The binder covers a mostly helical, largely polar surface of the phosphocarrier protein HPr from Mycoplasmataceae, with charged side chains along its edges and some exposed hydrophobic area. The binder is a nanobody of 125 residues, and both chains are numbered sequentially, without an antibody numbering scheme.

Target sequence: MKKINVTIIDPVGLHARPASVVVQAANEFESDITIKNGSHEGNLKSIMNVMAMQISEGTNIDIIANGSDEEKAIEKLNEVLKTNKLI

Starting nanobody: QVQLVESGGGLVQAGGSLRLSCAASGRASKIHSVGWFRQAPGKEREFVAAIIRSSGSTYYADSVKGRFTISRDNAKNTVYLQMNSLKPEDTAVYYCAAILAEGLDVTDIEFYPYWGQGTQVTVSS

Structure prediction before any mutation:
């Protein structure tokens, strides 16, 4: 199991287009990938779940990968978040 | 690690036909849908057609409906675009692109993170 903790800095948060970028990167991997926002958590591979979490600018989240490719999954997700200036 | 390679472009006279192929490799089994887009000189890249791999559901831009047919061969990880009754206005670089997640608008270029390098289609009058 691998985890990162990050804070969203994008002014519109993880909505529509930013959310789709992260969700699609997660879908490259076999690992189960969870996103946590305090009391809310769910599957990071689901665009519906991420949109429903209504993650805004300044929100602190955990991303947790568990599976055979968990290290590569976390590495890729961190890279995608940084490259797209979401963190 | 999804890689897409287009092939089948070329020069054809108006009224003719071409068949484009989009071959996927790497994590190709993770692809949810494939779309074709095109970019004519001096214009923005525009949606042409899309197919959902699992259901076979298809979507077409109005400008190509009835002339173009998108299909897939999941065993070969390949999507095809059959282009019939070609017009000079169809001249463009054609790109295939992929979406991995379900629930996204497959006609919206903004949701496609994975792209091929493109293949030129030139339709002479």
């Amino acid at each position: 199991m691998k985890k990162i903790n990050v804070t969203i800095i994008d002014p519109v948060g993880l909505h529509a287009r930013p959310a789709s970028v992260v969700v699609q990167a997660a879908n490259e991997f076999e690992s189960d990938i969870t996103i946590k926002n305090g009391s809310h958590e769910g599957n990071l591979k689901s665009i519906m779940n991420v949109m429903a979490m209504q993650i805004s600018e300044g929100t602190n989240i955990d991303i947790i990968a568990n599976g055979s490719d968990e290290e590569k999954a976390i590495e890729k997700l961190n890279e995608v978040l940084k490259t797209n200036k979401l963190i | 690690q999804v890689q897409l390679v287009e092939s089948g472009g070329g020069l054809v006279q108006a009224g003719g036909s071409l068949r484009l192929s989009c071959a996927a490799s790497g994590r190709a089994s993770k692809i949810h849908s494939v779309g074709w887009f095109r970019q004519a000189p001096g214009k923005e890249r525009e949606f042409v057609a899309a197919i959902i791999r699992s259901s076979g559901s298809t979507y077409y831009a109005d400008s190509v409906k009835g002339r173009f047919t998108i299909s897939r061969d999941n065993a070969k990880n390949t999507v095809y675009l059959q282009m019939n009754s070609l017009k000079p206005e169809d001249t463009a670089v054609y790109y295939c692109a992929a979406i991995l997640a379900e629930g996204l608008d497959v006609t919206d270029i903004e949701f496609y993170p994975y792209w091929g390098q493109g293949t030129q289609v030139t339709v002479s009058s």

In the starting design, CDR3 lies across the target's Ser20, Gln24, Asn27 and Glu28, reaching Ile47 and forming a salt bridge with Arg17. CDR1 meets the target's Glu28, Glu30 and Asp69. All structures and outcomes here are model predictions, untested by experiment. Each mutant is made from the running best, initially the starting design, and compared with it.

The Ala101Asn variant, set against the running best, is predicted to be a much weaker binder. Ala101 in CDR3 only grazes the target's Val23, Gln24 and Asn27, and with asparagine the model finds no reliable binding arrangement. A methyl group this close to the helix probably has little room to grow, even into an amide that could hydrogen bond. Alanine stays.

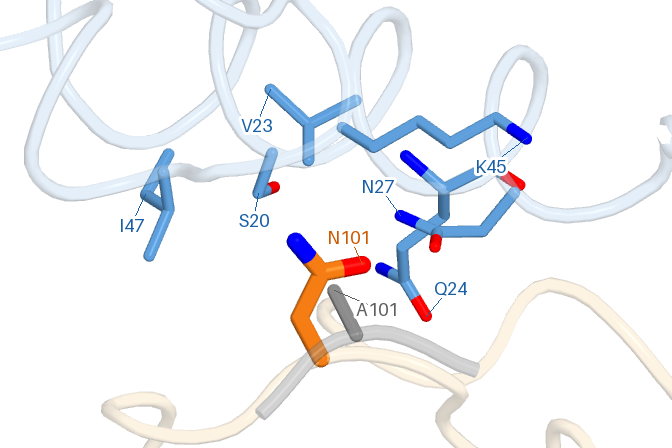
Ala101Asn near the target's Val23, Gln24 and Asn27, with the old side chain in gray, the new one in orange and target residues in blue. Dashes in these pictures mark polar contacts in a single prediction; the description keeps to bonds found in a majority of the models.

For Glu102Ile, predicted affinity is diminished versus the running best. The CDR3 glutamate makes only glancing contact with the target's Ile47, and the mutant cannot be placed with confidence. So slight a contact does not explain the loss, though a largely exposed position may prefer a charged side chain to a hydrophobic one. The mutation is dropped.

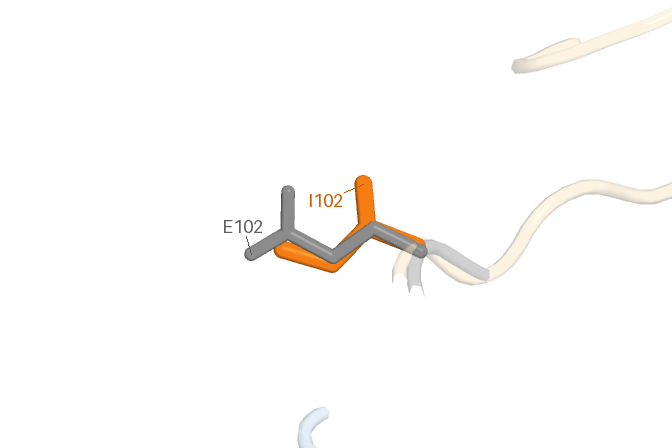
Glu102Ile, with no target residue close enough to be drawn.

The sequence containing Tyr114Pro is expected to bind far more loosely. Tyr114 in CDR3 both rests against the target's Glu28 and hydrogen bonds to it, whereas the proline mutant has no dependable docked structure. Proline offers neither the aromatic face nor the hydroxyl, and it constrains the backbone beside the binder's Pro113, any of which could account for the loss. Tyrosine is kept.

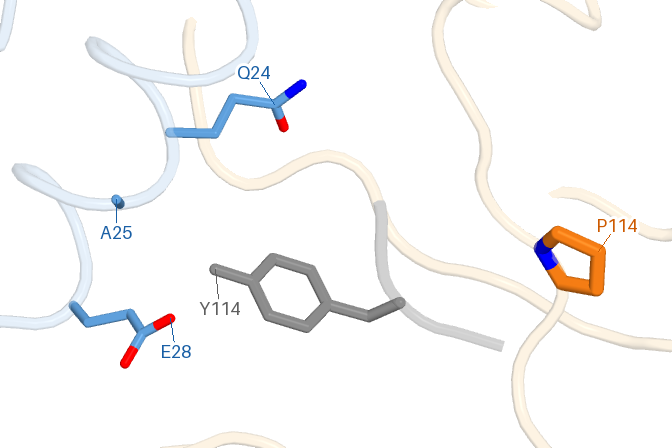
Tyr114Pro laid onto the earlier design's pose, beside the target's Gln24, Ala25 and Glu28.

Benchmarked against the running best, Leu104His ranks far lower for predicted binding. Leu104 in CDR3 nestles among the target's Ser20, Gln24 and Ile47, and with histidine the model no longer settles on a complex. A flat, polar ring is probably a poor substitute for a branched aliphatic group next to Ile47. Leucine remains.

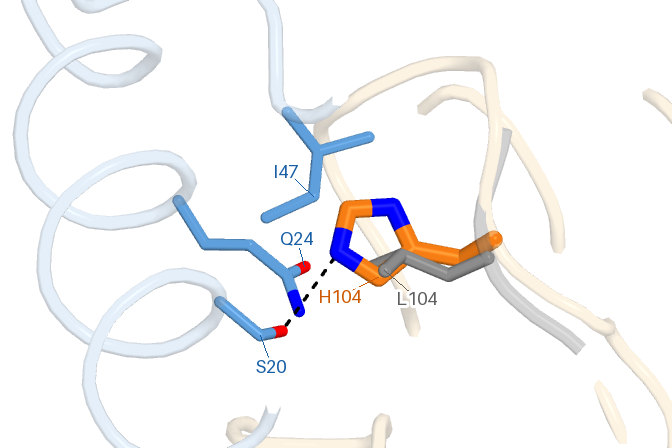
Leu104His among the target's Ser20, Gln24 and Ile47.

The Leu104Pro variant is modelled as a much weaker binder than the running best. Leucine's contacts with the target's Ser20, Gln24 and Ile47 again give way to an uncertain placement. Proline is nonpolar, but it is short and restricts the loop. Together with histidine, it suggests that this spot needs leucine's reach and shape as well as its hydrophobicity. The running best is unchanged.

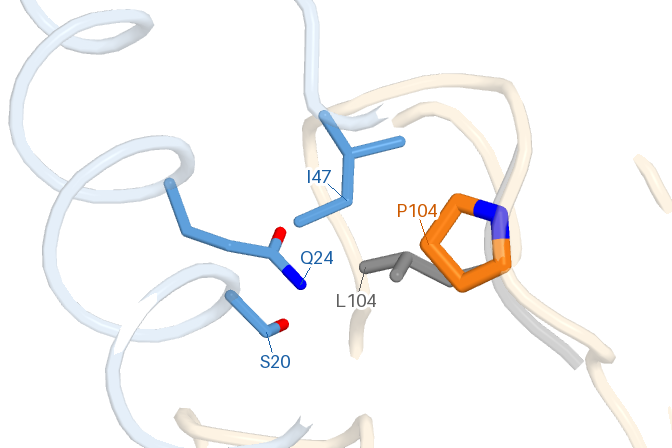
Leu104Pro with the target's Ser20, Gln24 and Ile47.

With Ile99Ser, predicted affinity falls sharply from the running best. Ile99, near the start of CDR3, just brushes the target's Gln24, yet the serine mutant yields no trustworthy complex. That contact seems too small to explain the result. Isoleucine may instead support the loop from within, which a small polar residue would do poorly. It stays in place.

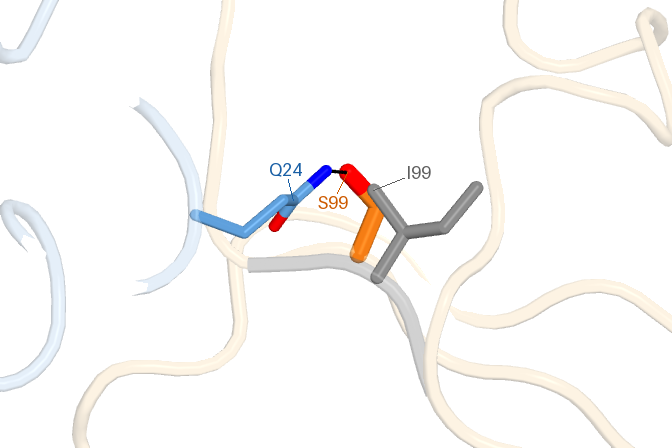
Ile99Ser near the target's Gln24.

The sequence containing Ile99Thr is also computed to bind far more loosely. The light touch on the target's Gln24 is again replaced by an unresolved binding mode. Threonine preserves isoleucine's branching at the beta carbon, so branching alone is insufficient, and hydrophobic bulk is the likelier requirement. The mutation is set aside.

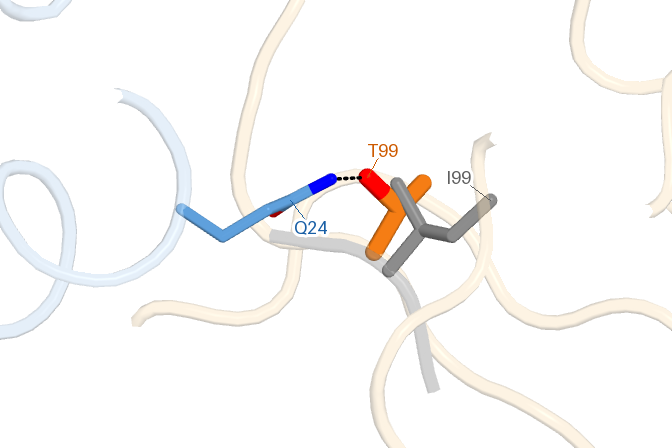
Ile99Thr near the target's Gln24.

Against the running best, Ala101Leu ranks far lower for predicted binding. Alanine sits lightly against the target's Val23, Gln24 and Asn27, and leucine leaves the model unsure where the nanobody belongs. Since a polar and a nonpolar replacement both fare badly, crowding is the simplest inference. A light contact does not necessarily mean there is space to fill, and alanine is retained.

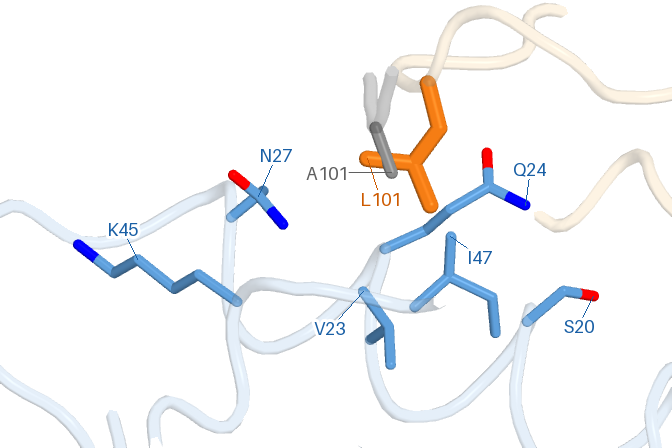
Ala101Leu facing the target's Val23, Gln24, Asn27 and Ile47.

The Glu102Asp variant is predicted to be roughly equivalent to the running best as a binder. Aspartate skims the target's Ile47 just as glutamate does. Shortening the side chain while keeping the carboxylate costs little, which suggests that charge or polarity matters more here than reach. With no clear gain, glutamate stays.

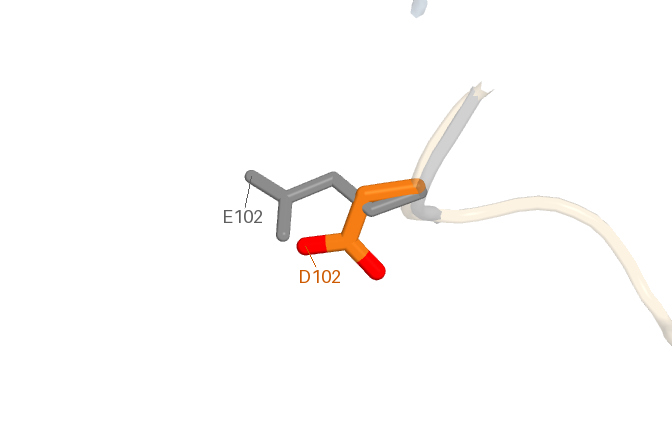
Glu102Asp, with no target residue within drawing range.

For Gly103Lys, computed affinity is greatly diminished versus the running best. Gly103 in CDR3 lies at the edge of contact with the target's Ile47, and the lysine mutant has no convincing bound position. The contacts do not reveal the cause. A long, positive side chain may be unwelcome on the part of the target that carries Arg17 and Lys45. The mutation is not taken forward.

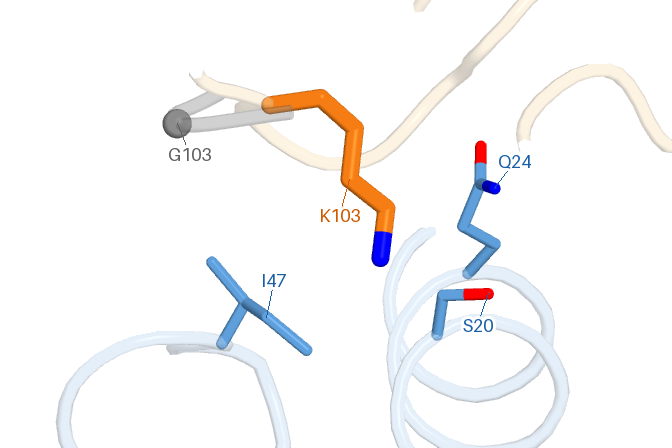
Gly103Lys laid onto the earlier design's pose, near the target's Ser20, Gln24 and Ile47.

The sequence containing Lys30Leu is predicted to bind more loosely. Lys30 in CDR1 forms a salt bridge with the target's Glu30, while the leucine mutant cannot be docked with any certainty. Leucine has no charge to offer this acidic edge, so the missing ion pair is a plausible cause. Lysine is kept.

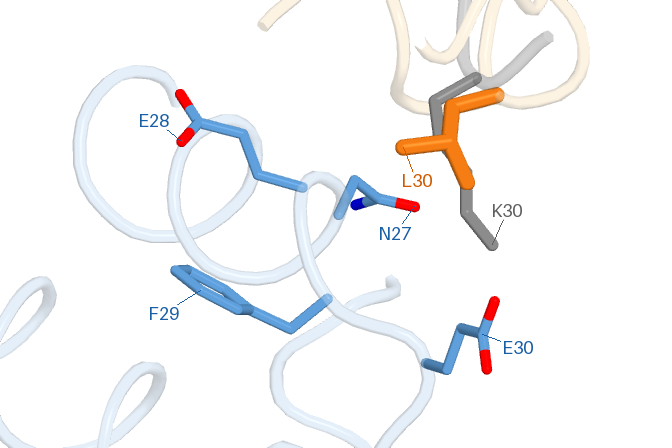
Lys30Leu beside the target's Asn27, Glu28, Phe29 and Glu30.

Compared with the running best, Glu102Trp ranks far lower for modelled binding. Glutamate's marginal contact with the target's Ile47 is exchanged for a complex that the model cannot pin down. Aspartate is tolerated here while isoleucine and tryptophan are not, which points to a preference for an acidic, or at least hydrophilic, side chain. The starting design remains the running best.

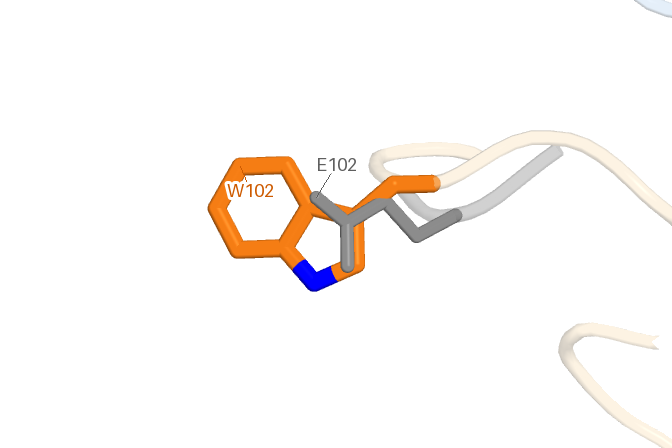
Glu102Trp, with no target residue near enough to appear.

The Leu100Met variant, set against the running best, is predicted to be a stronger binder. Both CDR3 residues hydrogen bond through their backbone to the target's Gln24, but leucine leans on Asn27 and Glu28, whereas methionine lies against Gln24 itself. The binder's Ala101 also closes onto Gln24 and its Arg27 gains contact with the target's Phe29, although Glu110 loses its salt bridge to the target's Arg17. The flexible, unbranched methionine may let the loop seat more snugly around Gln24. This mutant becomes the running best.

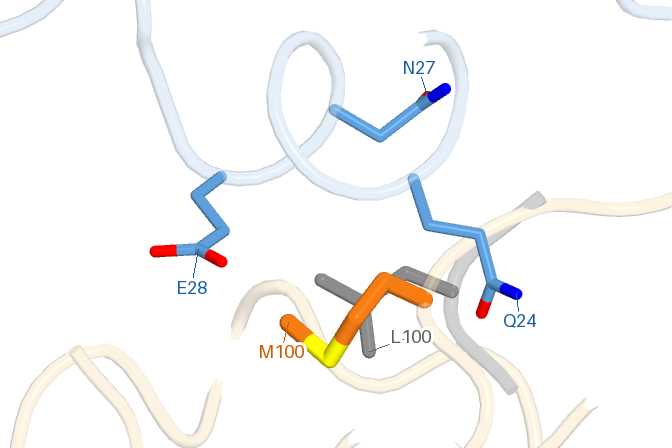
Leu100Met with the target's Gln24, Asn27 and Glu28.

With Phe111Asp, predicted affinity declines from the running best. Phe111 in CDR3 covers the target's Arg17 and Ser20 and makes a backbone hydrogen bond to Gln24. Aspartate keeps that bond and forms a salt bridge with Arg17, but gives up the ring's packing. The binder's Ala101 also loses its close contact with Gln24, as does Leu104 with Ser20. An exposed ion pair apparently cannot repay this loosening across the loop, so phenylalanine stays.

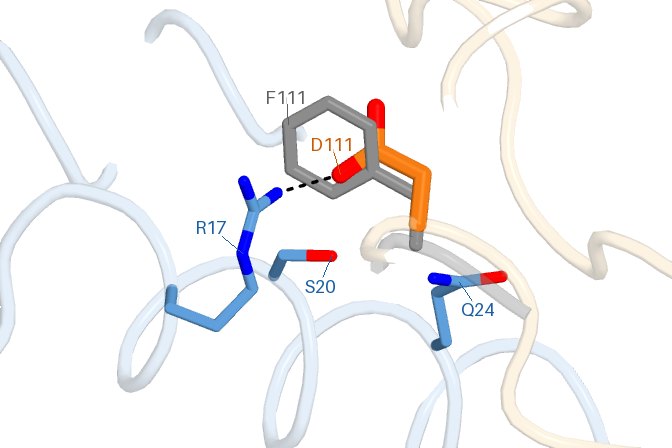
Phe111Asp beside the target's Arg17, Ser20 and Gln24.

The sequence containing Gly103Asp is expected to bind more tightly. Where glycine only approaches the target's Ile47, aspartate rests against Met48, and the salt bridge from the binder's Glu110 to the target's Arg17 returns. The position can therefore accept a side chain. The contrast with lysine suggests that short length, negative charge or both suit it, although aspartate forms no salt bridge of its own. The mutation is carried forward with Leu100Met.

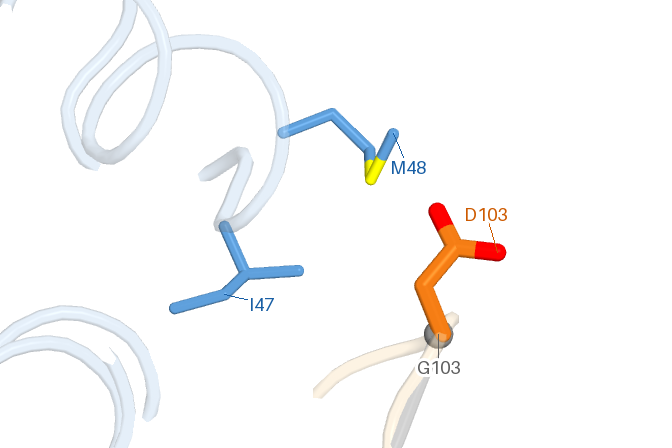
Gly103Asp next to the target's Ile47 and Met48.

Benchmarked against the running best, Arg27Lys ranks higher for predicted binding. Arg27 in CDR1 hydrogen bonds to the backbone of the target's Glu28, lies against Glu28 and Phe29, and forms a salt bridge with Asp69. Lysine keeps the hydrogen bond and the packing at Glu28 but loses the Phe29 and Asp69 contacts. These changes do not explain the gain, though they suggest the lost contacts are dispensable. The mutation is adopted.

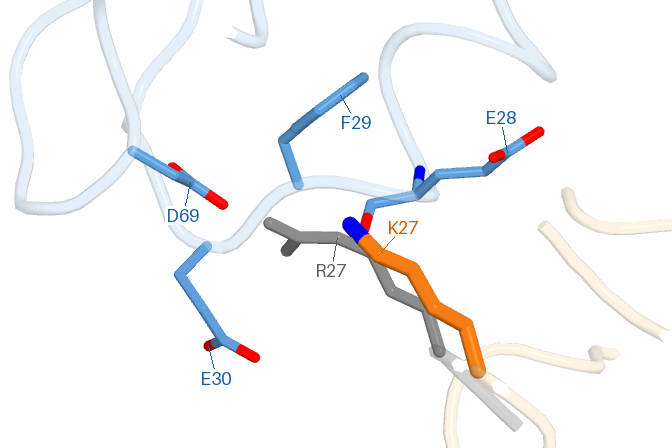
Arg27Lys with the target's Glu28, Phe29, Glu30 and Asp69.

The best design overall is Leu100Met/Gly103Asp/Arg27Lys. It is predicted to bind far better than the starting nanobody, and its interface is modelled with confidence.

Final nanobody: QVQLVESGGGLVQAGGSLRLSCAASGKASKIHSVGWFRQAPGKEREFVAAIIRSSGSTYYADSVKGRFTISRDNAKNTVYLQMNSLKPEDTAVYYCAAIMAEDLDVTDIEFYPYWGQGTQVTVSS

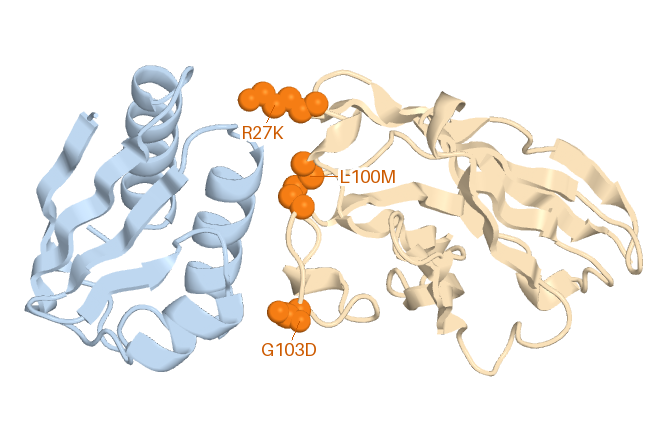
The final complex, with the target in pale blue, the binder in pale orange and the side chains that differ from the start as orange spheres.

The predictions favor a binder built around the target's Gln24 and Glu28. Gln24 takes backbone hydrogen bonds from the binder's Met100 and Phe111 and is enclosed by Met100, Ala101, Leu104 and Pro113. Glu28 is held by the binder's Tyr114, Lys27 and Lys30 and by the backbone of framework Gln1. At the edges, the binder's Lys30 pairs with the target's Glu30 and its Glu110 with Arg17, while Asp103 reaches Met48.

In CDR3, the preferred side chains are a bulky hydrophobic one at 99, flexible methionine at 100, small alanine at 101, acidic residues at 102 and 103, leucine at 104, and the aromatics at 111 and 114. In CDR1, lysine is favored at both 27 and 30, facing the target's acidic edge. The predictions argue against small polar residues at 99, added bulk at 101, hydrophobic residues at 102, lysine at 103, histidine or proline at 104, and proline at 114. They also discourage removing the charge at 30 or trading the ring at 111 for a salt bridge.